The target is a peptidyl-prolyl cis-trans isomerase from the bacterium Luteibaculum oceani, and the chain shown may be only one domain of it. Enzymes of this family speed the flipping of the peptide bond that precedes a proline. The binder is a small designed protein of 69 residues. Everything said here about structure, contacts or binding is a model's prediction, and none of it has been measured in a laboratory.

The target's sequence: MQLMNFSKAIFFALATLMVVSCGNNNGTTQSTKKKYTKQEIEDYNRLMAKKEAKRISQYVEEKGWPAKETGTGLHYYIYEDSSGPKPVEGNKVKVNITICYLNGDTAYSHVRYGAETFEIDRTNKESGLNEGVQYMPLGAKAKLVIPSHLAHGVVGDQAKIPPRTPLVFDVELLEIF
The starting binder's sequence: DDLIIIELMYADYQLYKGWFDKYKKENGKPPLEAWREVFKEFLEEFKELLKKNGLSFSDYGIPENFDFN

The two are predicted to dock like this:
Amino acid sequence: MQLMNFSKAIFFALATLMVVSCGNNNGTTQSTKKKYTKQEIEDYNRLMAKKEAKRISQYVEEKGWPAKETGTGLHYYIYEDSSGPKPVEGNKVKVNITICYLNGDTAYSHVRYGAETFEIDRTNKESGLNEGVQYMPLGAKAKLVIPSHLAHGVVGDQAKIPPRTPLVFDVELLEIF
Amino acid sequence: DDLIIIELMYADYQLYKGWFDKYKKENGKPPLEAWREVFKEFLEEFKELLKKNGLSFSDYGIPENFDFN
């Protein structure tokens, strides 16, 4: 195991090691001892996703939010409703977003820097955000509790979002174009 | 079966540690407490699985008490 240059090695290894990596190692160790079948990796990831889903459910219960859970595992709670139209795939939306961890600490805040515009399901935005805004009428405010597979996944964002981290988005839908 | 899970948990440990080290280097301070709570639970489960199989963190070069600071 090479411990030097961990950040660079981990970044590269994350891209492959989700699955374990070291495809780039010229080590003397037999690679077959470290190979995993696709099924074993899937079973492990399913186990991790199940533990995460339990943490999300406990979080929503502790908050007392009457949140709805969707078929993707997204939870959403519209805490300031409106009667406006809801956006659909292909619309552009303008939103205010604050992103927190489950403990309430802020990872990213865009409220201070102004609104963000994106095209639903046509950009690199989190798939949970793309889904969640489509439940929101124009002018609404919502909490989106987003499992990591709908956000930054096993590897995180290589910045403030750790591996396998669920997130809480506070979203205000300002405009639909 | 346990040995496969141990190896996959070690890979996850490397992901978490790599992220921690990168964050601390780039920001000059440790990651927020939210990460500690999730990672602490992971480490406790990993330690128990290793113990069940006659192994320890030291067999993997992992400190017995991870310094989150």

The site on the target has two sides. One is a helix offering Glu40, Tyr44, Leu47, Lys51 and Arg55, with the loop residue Tyr36 nearby. The other is a set of loops: Tyr101, Asn103 and Asp105 in one stretch, and Gln158 through Thr165, rich in proline, in another.

The starting binder meets this site mainly with its first helix. Its Leu8 rests on the target's Tyr36, Ile41 and Tyr44. Its Asp12 hydrogen-bonds to Tyr44 and forms a salt bridge with Arg164. Its Leu15, Tyr16 and Trp19 cover the proline-rich loop. From the second helix, Ala34 touches Asn103, Trp35 touches Pro162, and Glu45 pairs with Lys51. This design is the first baseline, and each mutant is compared with the baseline of its moment.

Does the mutant with methionine in place of Leu8 and methionine in place of Phe42 gain or lose affinity for the target? It is predicted to lose affinity, so the baseline stays. Met8 keeps Leu8's contacts with the target's Tyr36, Ile41 and Tyr44 and adds Glu40, while residue 42 goes from a light touch on Tyr44 to no steady contact. Farther along, the binder's Trp19 and Lys22 lose their hydrogen bonds to the backbone of the target's Ala159 and Gln158, which may account for the loss. The two replacements are not separated here.

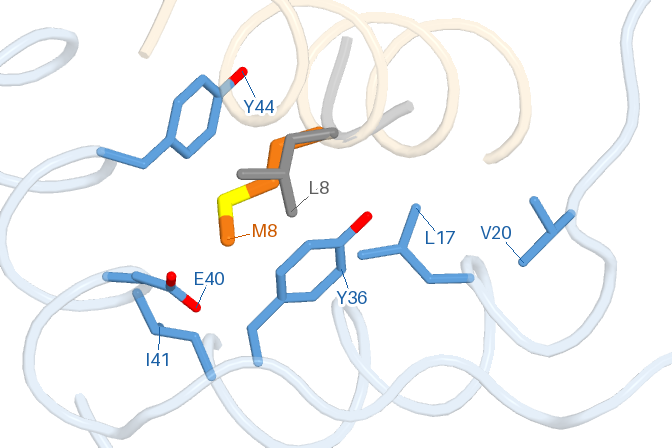
Methionine in place of the binder's Leu8, with the old side chain in gray, the new one in orange, and the target's Tyr36, Glu40, Ile41 and Tyr44 among the residues in blue. Only one of the repeated predictions is pictured each time, with dashes for its possible hydrogen bonds; a bond that most other predictions lack is treated as absent in the text.

Might arginine in place of Asp12, together with alanine in place of Glu45, be expected to bind the target more poorly? Yes, far poorer binding is predicted, and the baseline is kept. In the baseline, Asp12 bonds to the target's Tyr44 and pairs with its Arg164, while Glu45 pairs with Lys51. The model cannot settle on a placement for this mutant, so there are no new contacts to read. Arginine would probably repel Arg164, but two acidic residues vanish at once and the pair alone cannot divide the blame.

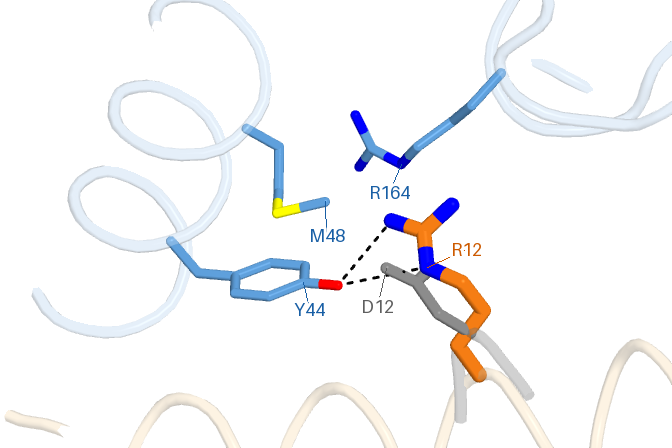
Arginine in place of the binder's Asp12, near the target's Tyr44, Met48 and Arg164.

If threonine in place of Ile5 were adopted, would it be worth keeping for binding? Not especially; predicted binding barely changes, and the baseline stands. Ile5 has no steady contact with the target, whereas Thr5 rests against Tyr44. That extra contact brings no visible benefit, and the contacts do not say why.

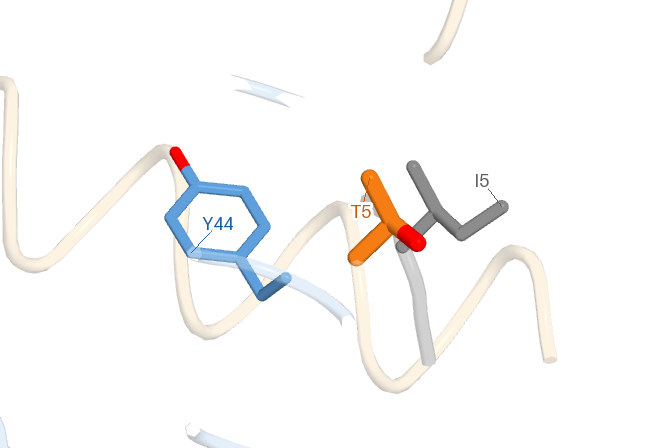
Threonine in place of the binder's Ile5, beside the target's Tyr44.

What is methionine in place of Asp12 likely to do to binding? It is likely to diminish it greatly, by the model's estimate, so Asp12 remains in the baseline. This replacement comes alone, and again the model finds no placement it trusts. Methionine is roomy and greasy but carries no charge, so it cannot form Asp12's salt bridge with the target's Arg164. Losing that negative charge is the likely reason, and it would fit the arginine mutant too.

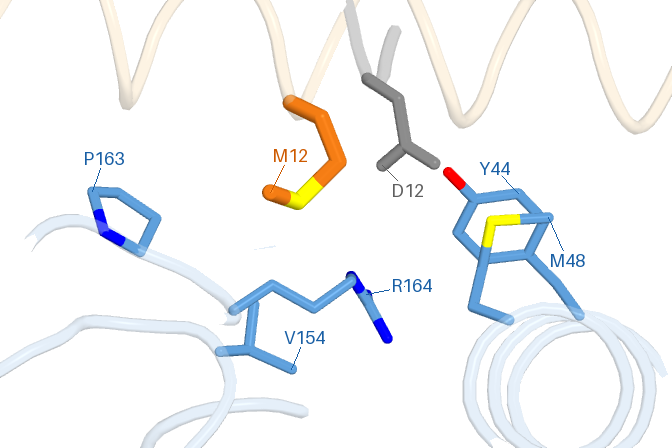
Methionine in place of the binder's Asp12, near the target's Tyr44, Pro163 and Arg164.

Does valine in place of Leu8 confer improved recognition of the target? No, recognition is predicted to worsen sharply, and the baseline is unchanged. Leu8 sits against the target's Tyr36, Ile41 and Tyr44; with Val8 the model no longer gives a dependable complex. Valine is just as water-shy but smaller, so it perhaps fills too little of the space between those residues.

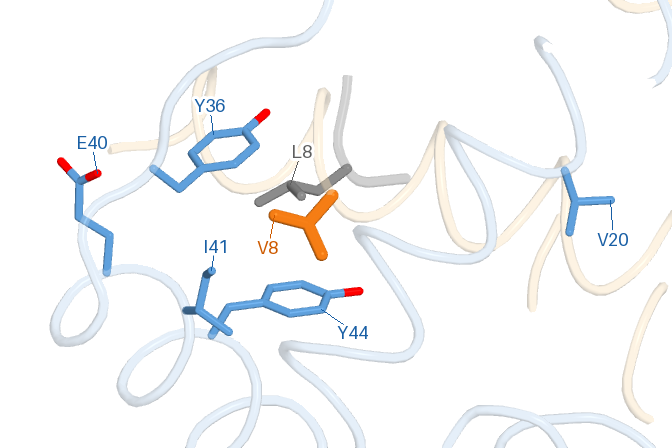
Valine in place of the binder's Leu8, near the target's Tyr36, Ile41 and Tyr44.

What does phenylalanine in place of Met9 do to affinity for the target? It lowers it, according to the prediction, and Met9 stays in the baseline. Met9 lies on the target's Tyr44. Phe9 keeps that contact and reaches Met48 as well, while the binder's Glu45 gains contact with Lys51. On paper the interface grows, so the contacts do not explain the loss; a bulky, rigid ring may simply fit less comfortably here.

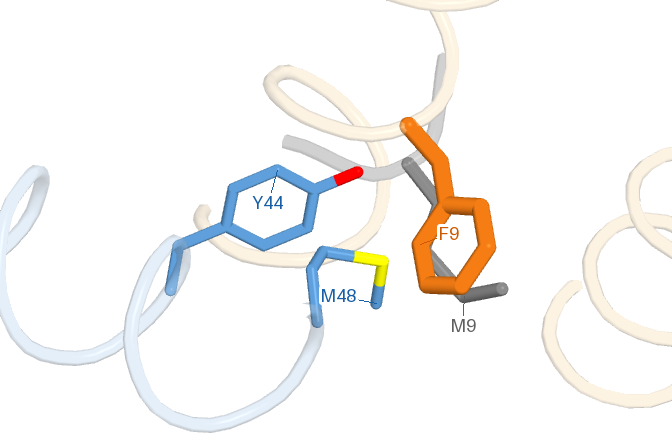
Phenylalanine in place of the binder's Met9, near the target's Tyr44 and Met48.

Does the mutant with arginine in place of Ile4 and leucine in place of Ala34 gain or lose affinity? Neither; predicted affinity is about the same, and the baseline holds. Arg4 stays on the target's Glu40 and adds a salt bridge to it. Leu34 trades Asn103 for Tyr101, the binder shifts, and its Trp35 loses Pro162. Gains and losses may cancel, though the pair cannot show what either replacement does alone.

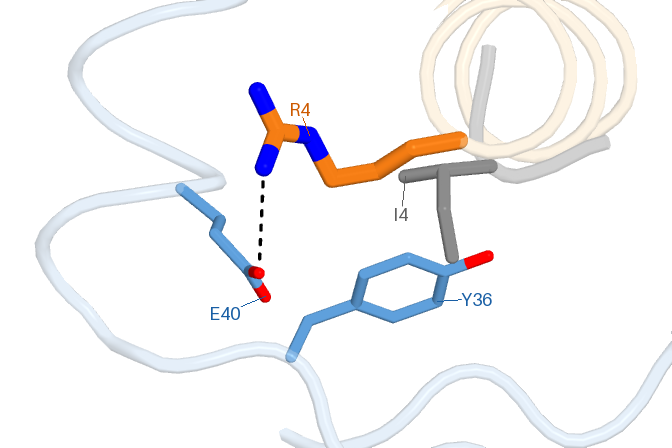
Arginine in place of the binder's Ile4, near the target's Tyr36 and Glu40.

Might valine in place of Ala34 be expected to bind more poorly? No; binding is predicted to be similar, and the baseline keeps its alanine. Ala34 touches the target's Asn103, while Val34 leans on Tyr101 and Pro162 instead. The binder's Glu7 also gains a hydrogen bond to Tyr36. More greasy contact at this position does not register as a gain, and the contacts give no clear reason.

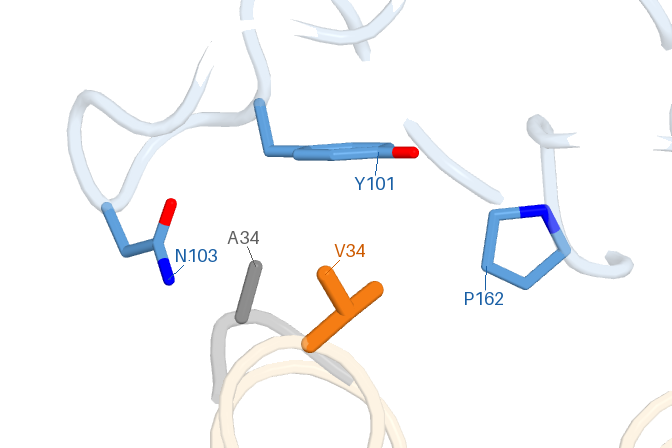
Valine in place of the binder's Ala34, near the target's Tyr101, Asn103 and Pro162.

If isoleucine in place of Tyr23 were adopted, would it be worth keeping? Not especially; predicted binding hardly moves, and the baseline stays. Tyr23 only grazes the target's Ala159 and Lys160, and Ile23 sits more firmly on Ala159. This is the edge of the interface, where one small contact probably counts for little.

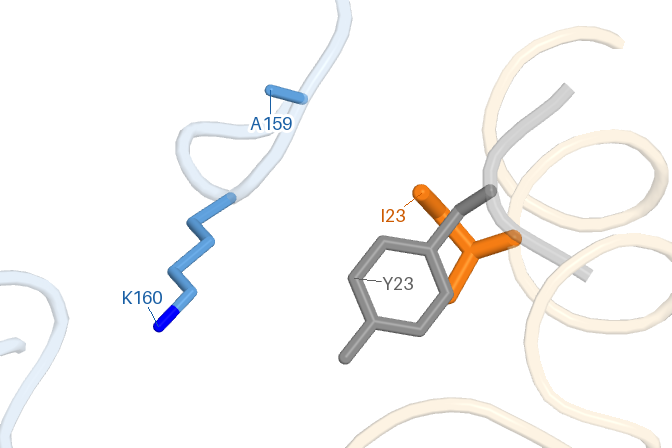
Isoleucine in place of the binder's Tyr23, near the target's Ala159 and Lys160.

What is valine in place of Leu8, joined by tyrosine in place of Trp19, likely to do to binding? It is likely to diminish it greatly, the model suggests, so neither is kept. Trp19 covers the target's Ile161, Pro162 and Pro163 and bonds to the backbone of Ala159, but no reliable placement survives to show what Tyr19 does. Since Val8 alone is predicted to be just as damaging in kind, this mutant says little about position 19.

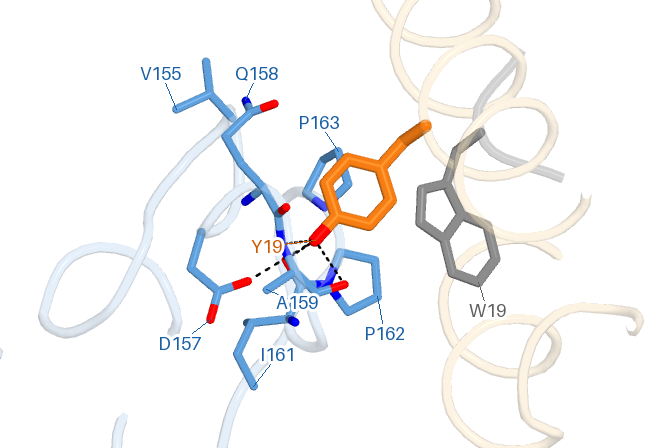
Tyrosine in place of the binder's Trp19, near the target's Ala159, Ile161, Pro162 and Pro163.

Does glycine in place of Ala34 confer improved recognition? Yes, recognition is predicted to improve, and Gly34 joins the baseline. Ala34's contact with the target's Asn103 gives way to a hydrogen bond from Gly34's own backbone to Asp105. Elsewhere the binder's Glu41 forms a salt bridge with Arg55, and Tyr23 and Glu45 touch Ala159 and Lys51. With no side chain in the way, the backbone can perhaps come closer to Asp105, which neither leucine nor valine achieves.

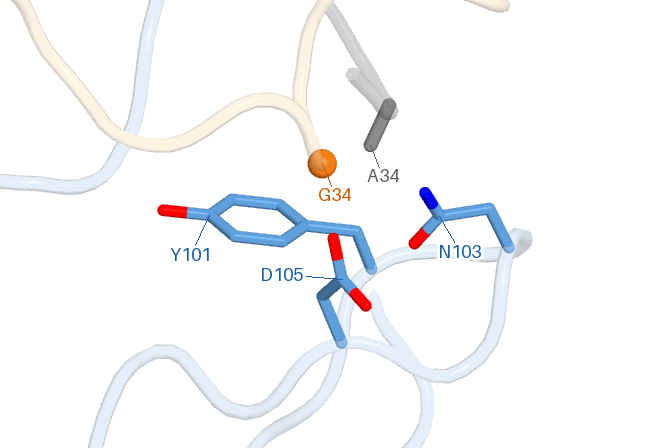
Glycine in place of the binder's Ala34, near the target's Tyr101, Asn103 and Asp105.

What does aspartate in place of Glu33 do to affinity? It leaves it about unchanged, by prediction, and Glu33 stays beside Gly34 in the baseline. Both side chains only skim the target's Asn103 and Asp105. The replacement shortens the side chain but keeps its negative charge, so little is likely to change.

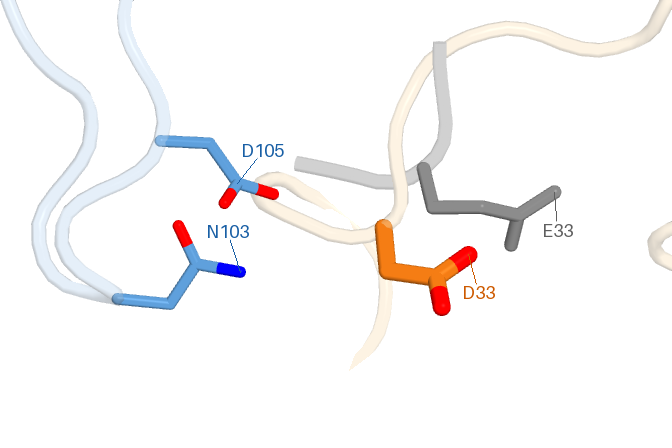
Aspartate in place of the binder's Glu33, near the target's Asn103 and Asp105.

Does the mutant with isoleucine in place of Leu15 gain or lose affinity? Neither; it is predicted to match the baseline, which keeps Leu15. Ile15 touches the target's Pro163 more lightly than Leu15 does, and the binder shifts. Trp19 gives up Pro162 and the backbone of Ala159 but meets Gln158, while Trp35 reaches Lys160 and Val38 reaches Pro162. The new contacts may make up for the old.

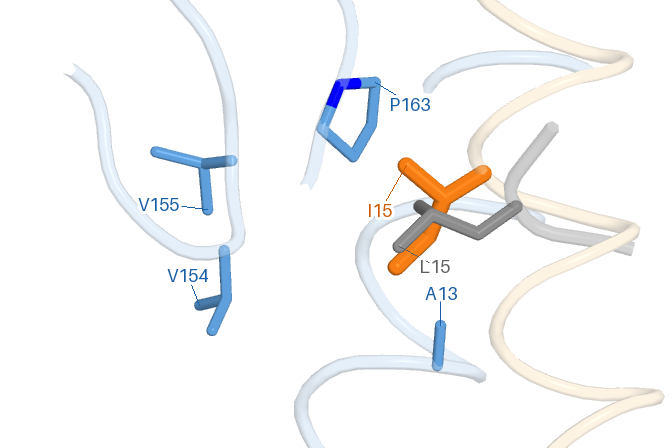
Isoleucine in place of the binder's Leu15, near the target's Val154, Val155 and Pro163.

Might arginine in place of Val38 be expected to bind more poorly? No; it is predicted to bind better, and Arg38 joins Gly34 in the baseline. Val38 rests on the target's Arg55. Arg38 lies near that same positive charge, which should be unfavorable, yet it also covers Pro162 and Thr165 and hydrogen-bonds to the backbone of Arg164. Those contacts with the loop probably outweigh the repulsion. The binder's Trp19 now sits on Gln158 rather than Pro162.

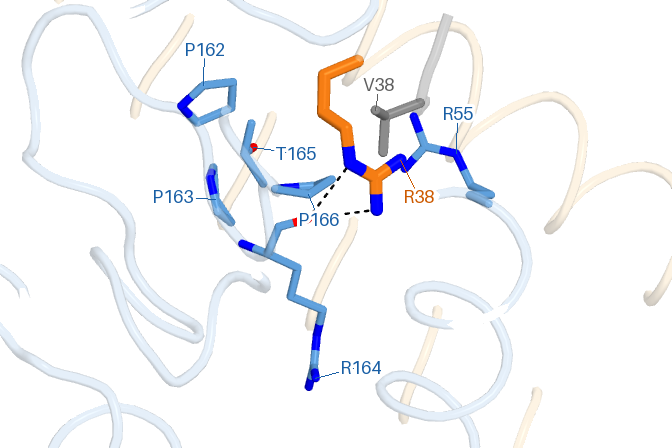
Arginine in place of the binder's Val38, near the target's Arg55, Pro162, Arg164 and Thr165.

If phenylalanine in place of Leu15 were adopted, would it be worth keeping? No, binding is predicted to decline with it, and Leu15 remains. In this baseline Leu15 touches the target's Ile10, Val155 and Pro163. Phe15 holds on to Val155 and gains Leu17 but loses Ile10 and Pro163, and the binder shifts. The larger ring is probably too big to sit where leucine does.

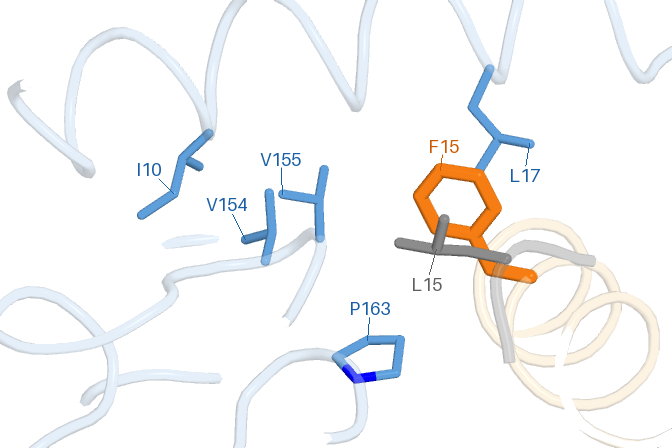
Phenylalanine in place of the binder's Leu15, near the target's Ile10, Leu17, Val155 and Pro163.

What is leucine in place of Trp19, with aspartate in place of Glu45, likely to do to binding? It is likely to enhance it, the model predicts, and both replacements enter the baseline. Trp19 rests on the target's Gln158; Leu19 keeps that and adds Pro163. Residue 45 only brushes Lys51 before and after. The binder's Trp35 also gains a hydrogen bond to the backbone of Ala159, perhaps because the smaller Leu19 leaves it room. The two replacements come together, so the credit stays shared.

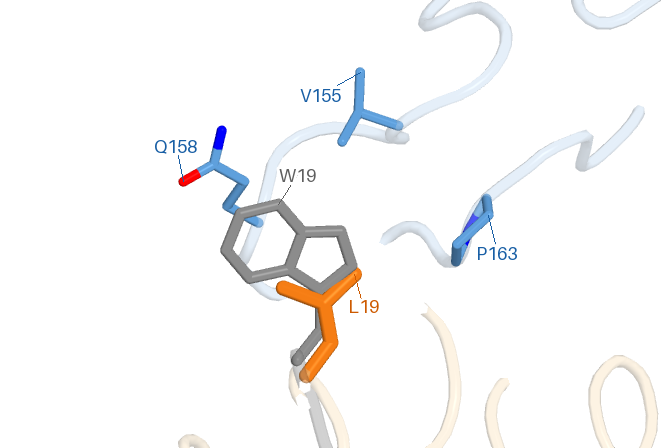
Leucine in place of the binder's Trp19, near the target's Val155, Gln158 and Pro163.

This mutant is the best design overall. It carries Leu19, Gly34, Arg38 and Asp45, and is predicted to bind far better than the starting binder.

The final binder's sequence: DDLIIIELMYADYQLYKGLFDKYKKENGKPPLEGWRERFKEFLEDFKELLKKNGLSFSDYGIPENFDFN

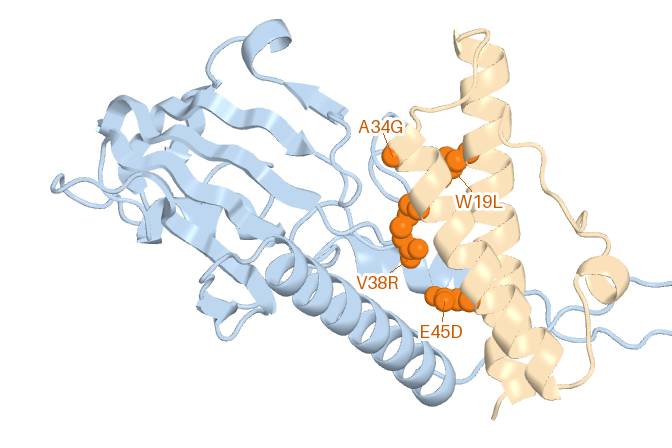
The whole final complex, with the target in pale blue, the binder in pale orange, and the side chains that differ from the start as orange spheres.

So what does this target want from a binder? The predictions favor a first helix with leucine at position 8, against the target's Tyr36 and Tyr44; methionine does worse in company with another replacement, and valine does far worse alone. They favor an acidic residue at 12, facing Tyr44 and Arg164, where neither arginine nor methionine is tolerated. At 9, methionine is preferred to phenylalanine. At 15, a mid-sized greasy side chain such as leucine or isoleucine serves, and phenylalanine is too much.

On the second helix, the predictions favor glycine at 34, whose backbone meets Asp105, and a long side chain able to hydrogen-bond at 38, where arginine reaches the loop from Pro162 to Thr165. Trp35 covers that loop's other residues in the final design, though no mutant tests it. Leucine at 19 looks promising, but its benefit is not separated from that of aspartate at 45. Positions 5, 23 and 33 appear forgiving of the single replacements tried.

What to avoid, then, is losing the negative charge that faces Arg164, shrinking the side chain at 8, or forcing a large ring into 9 or 15. Nor is a longer list of contacts a promise of better binding: phenylalanine at 9 adds contacts and is still predicted to do worse.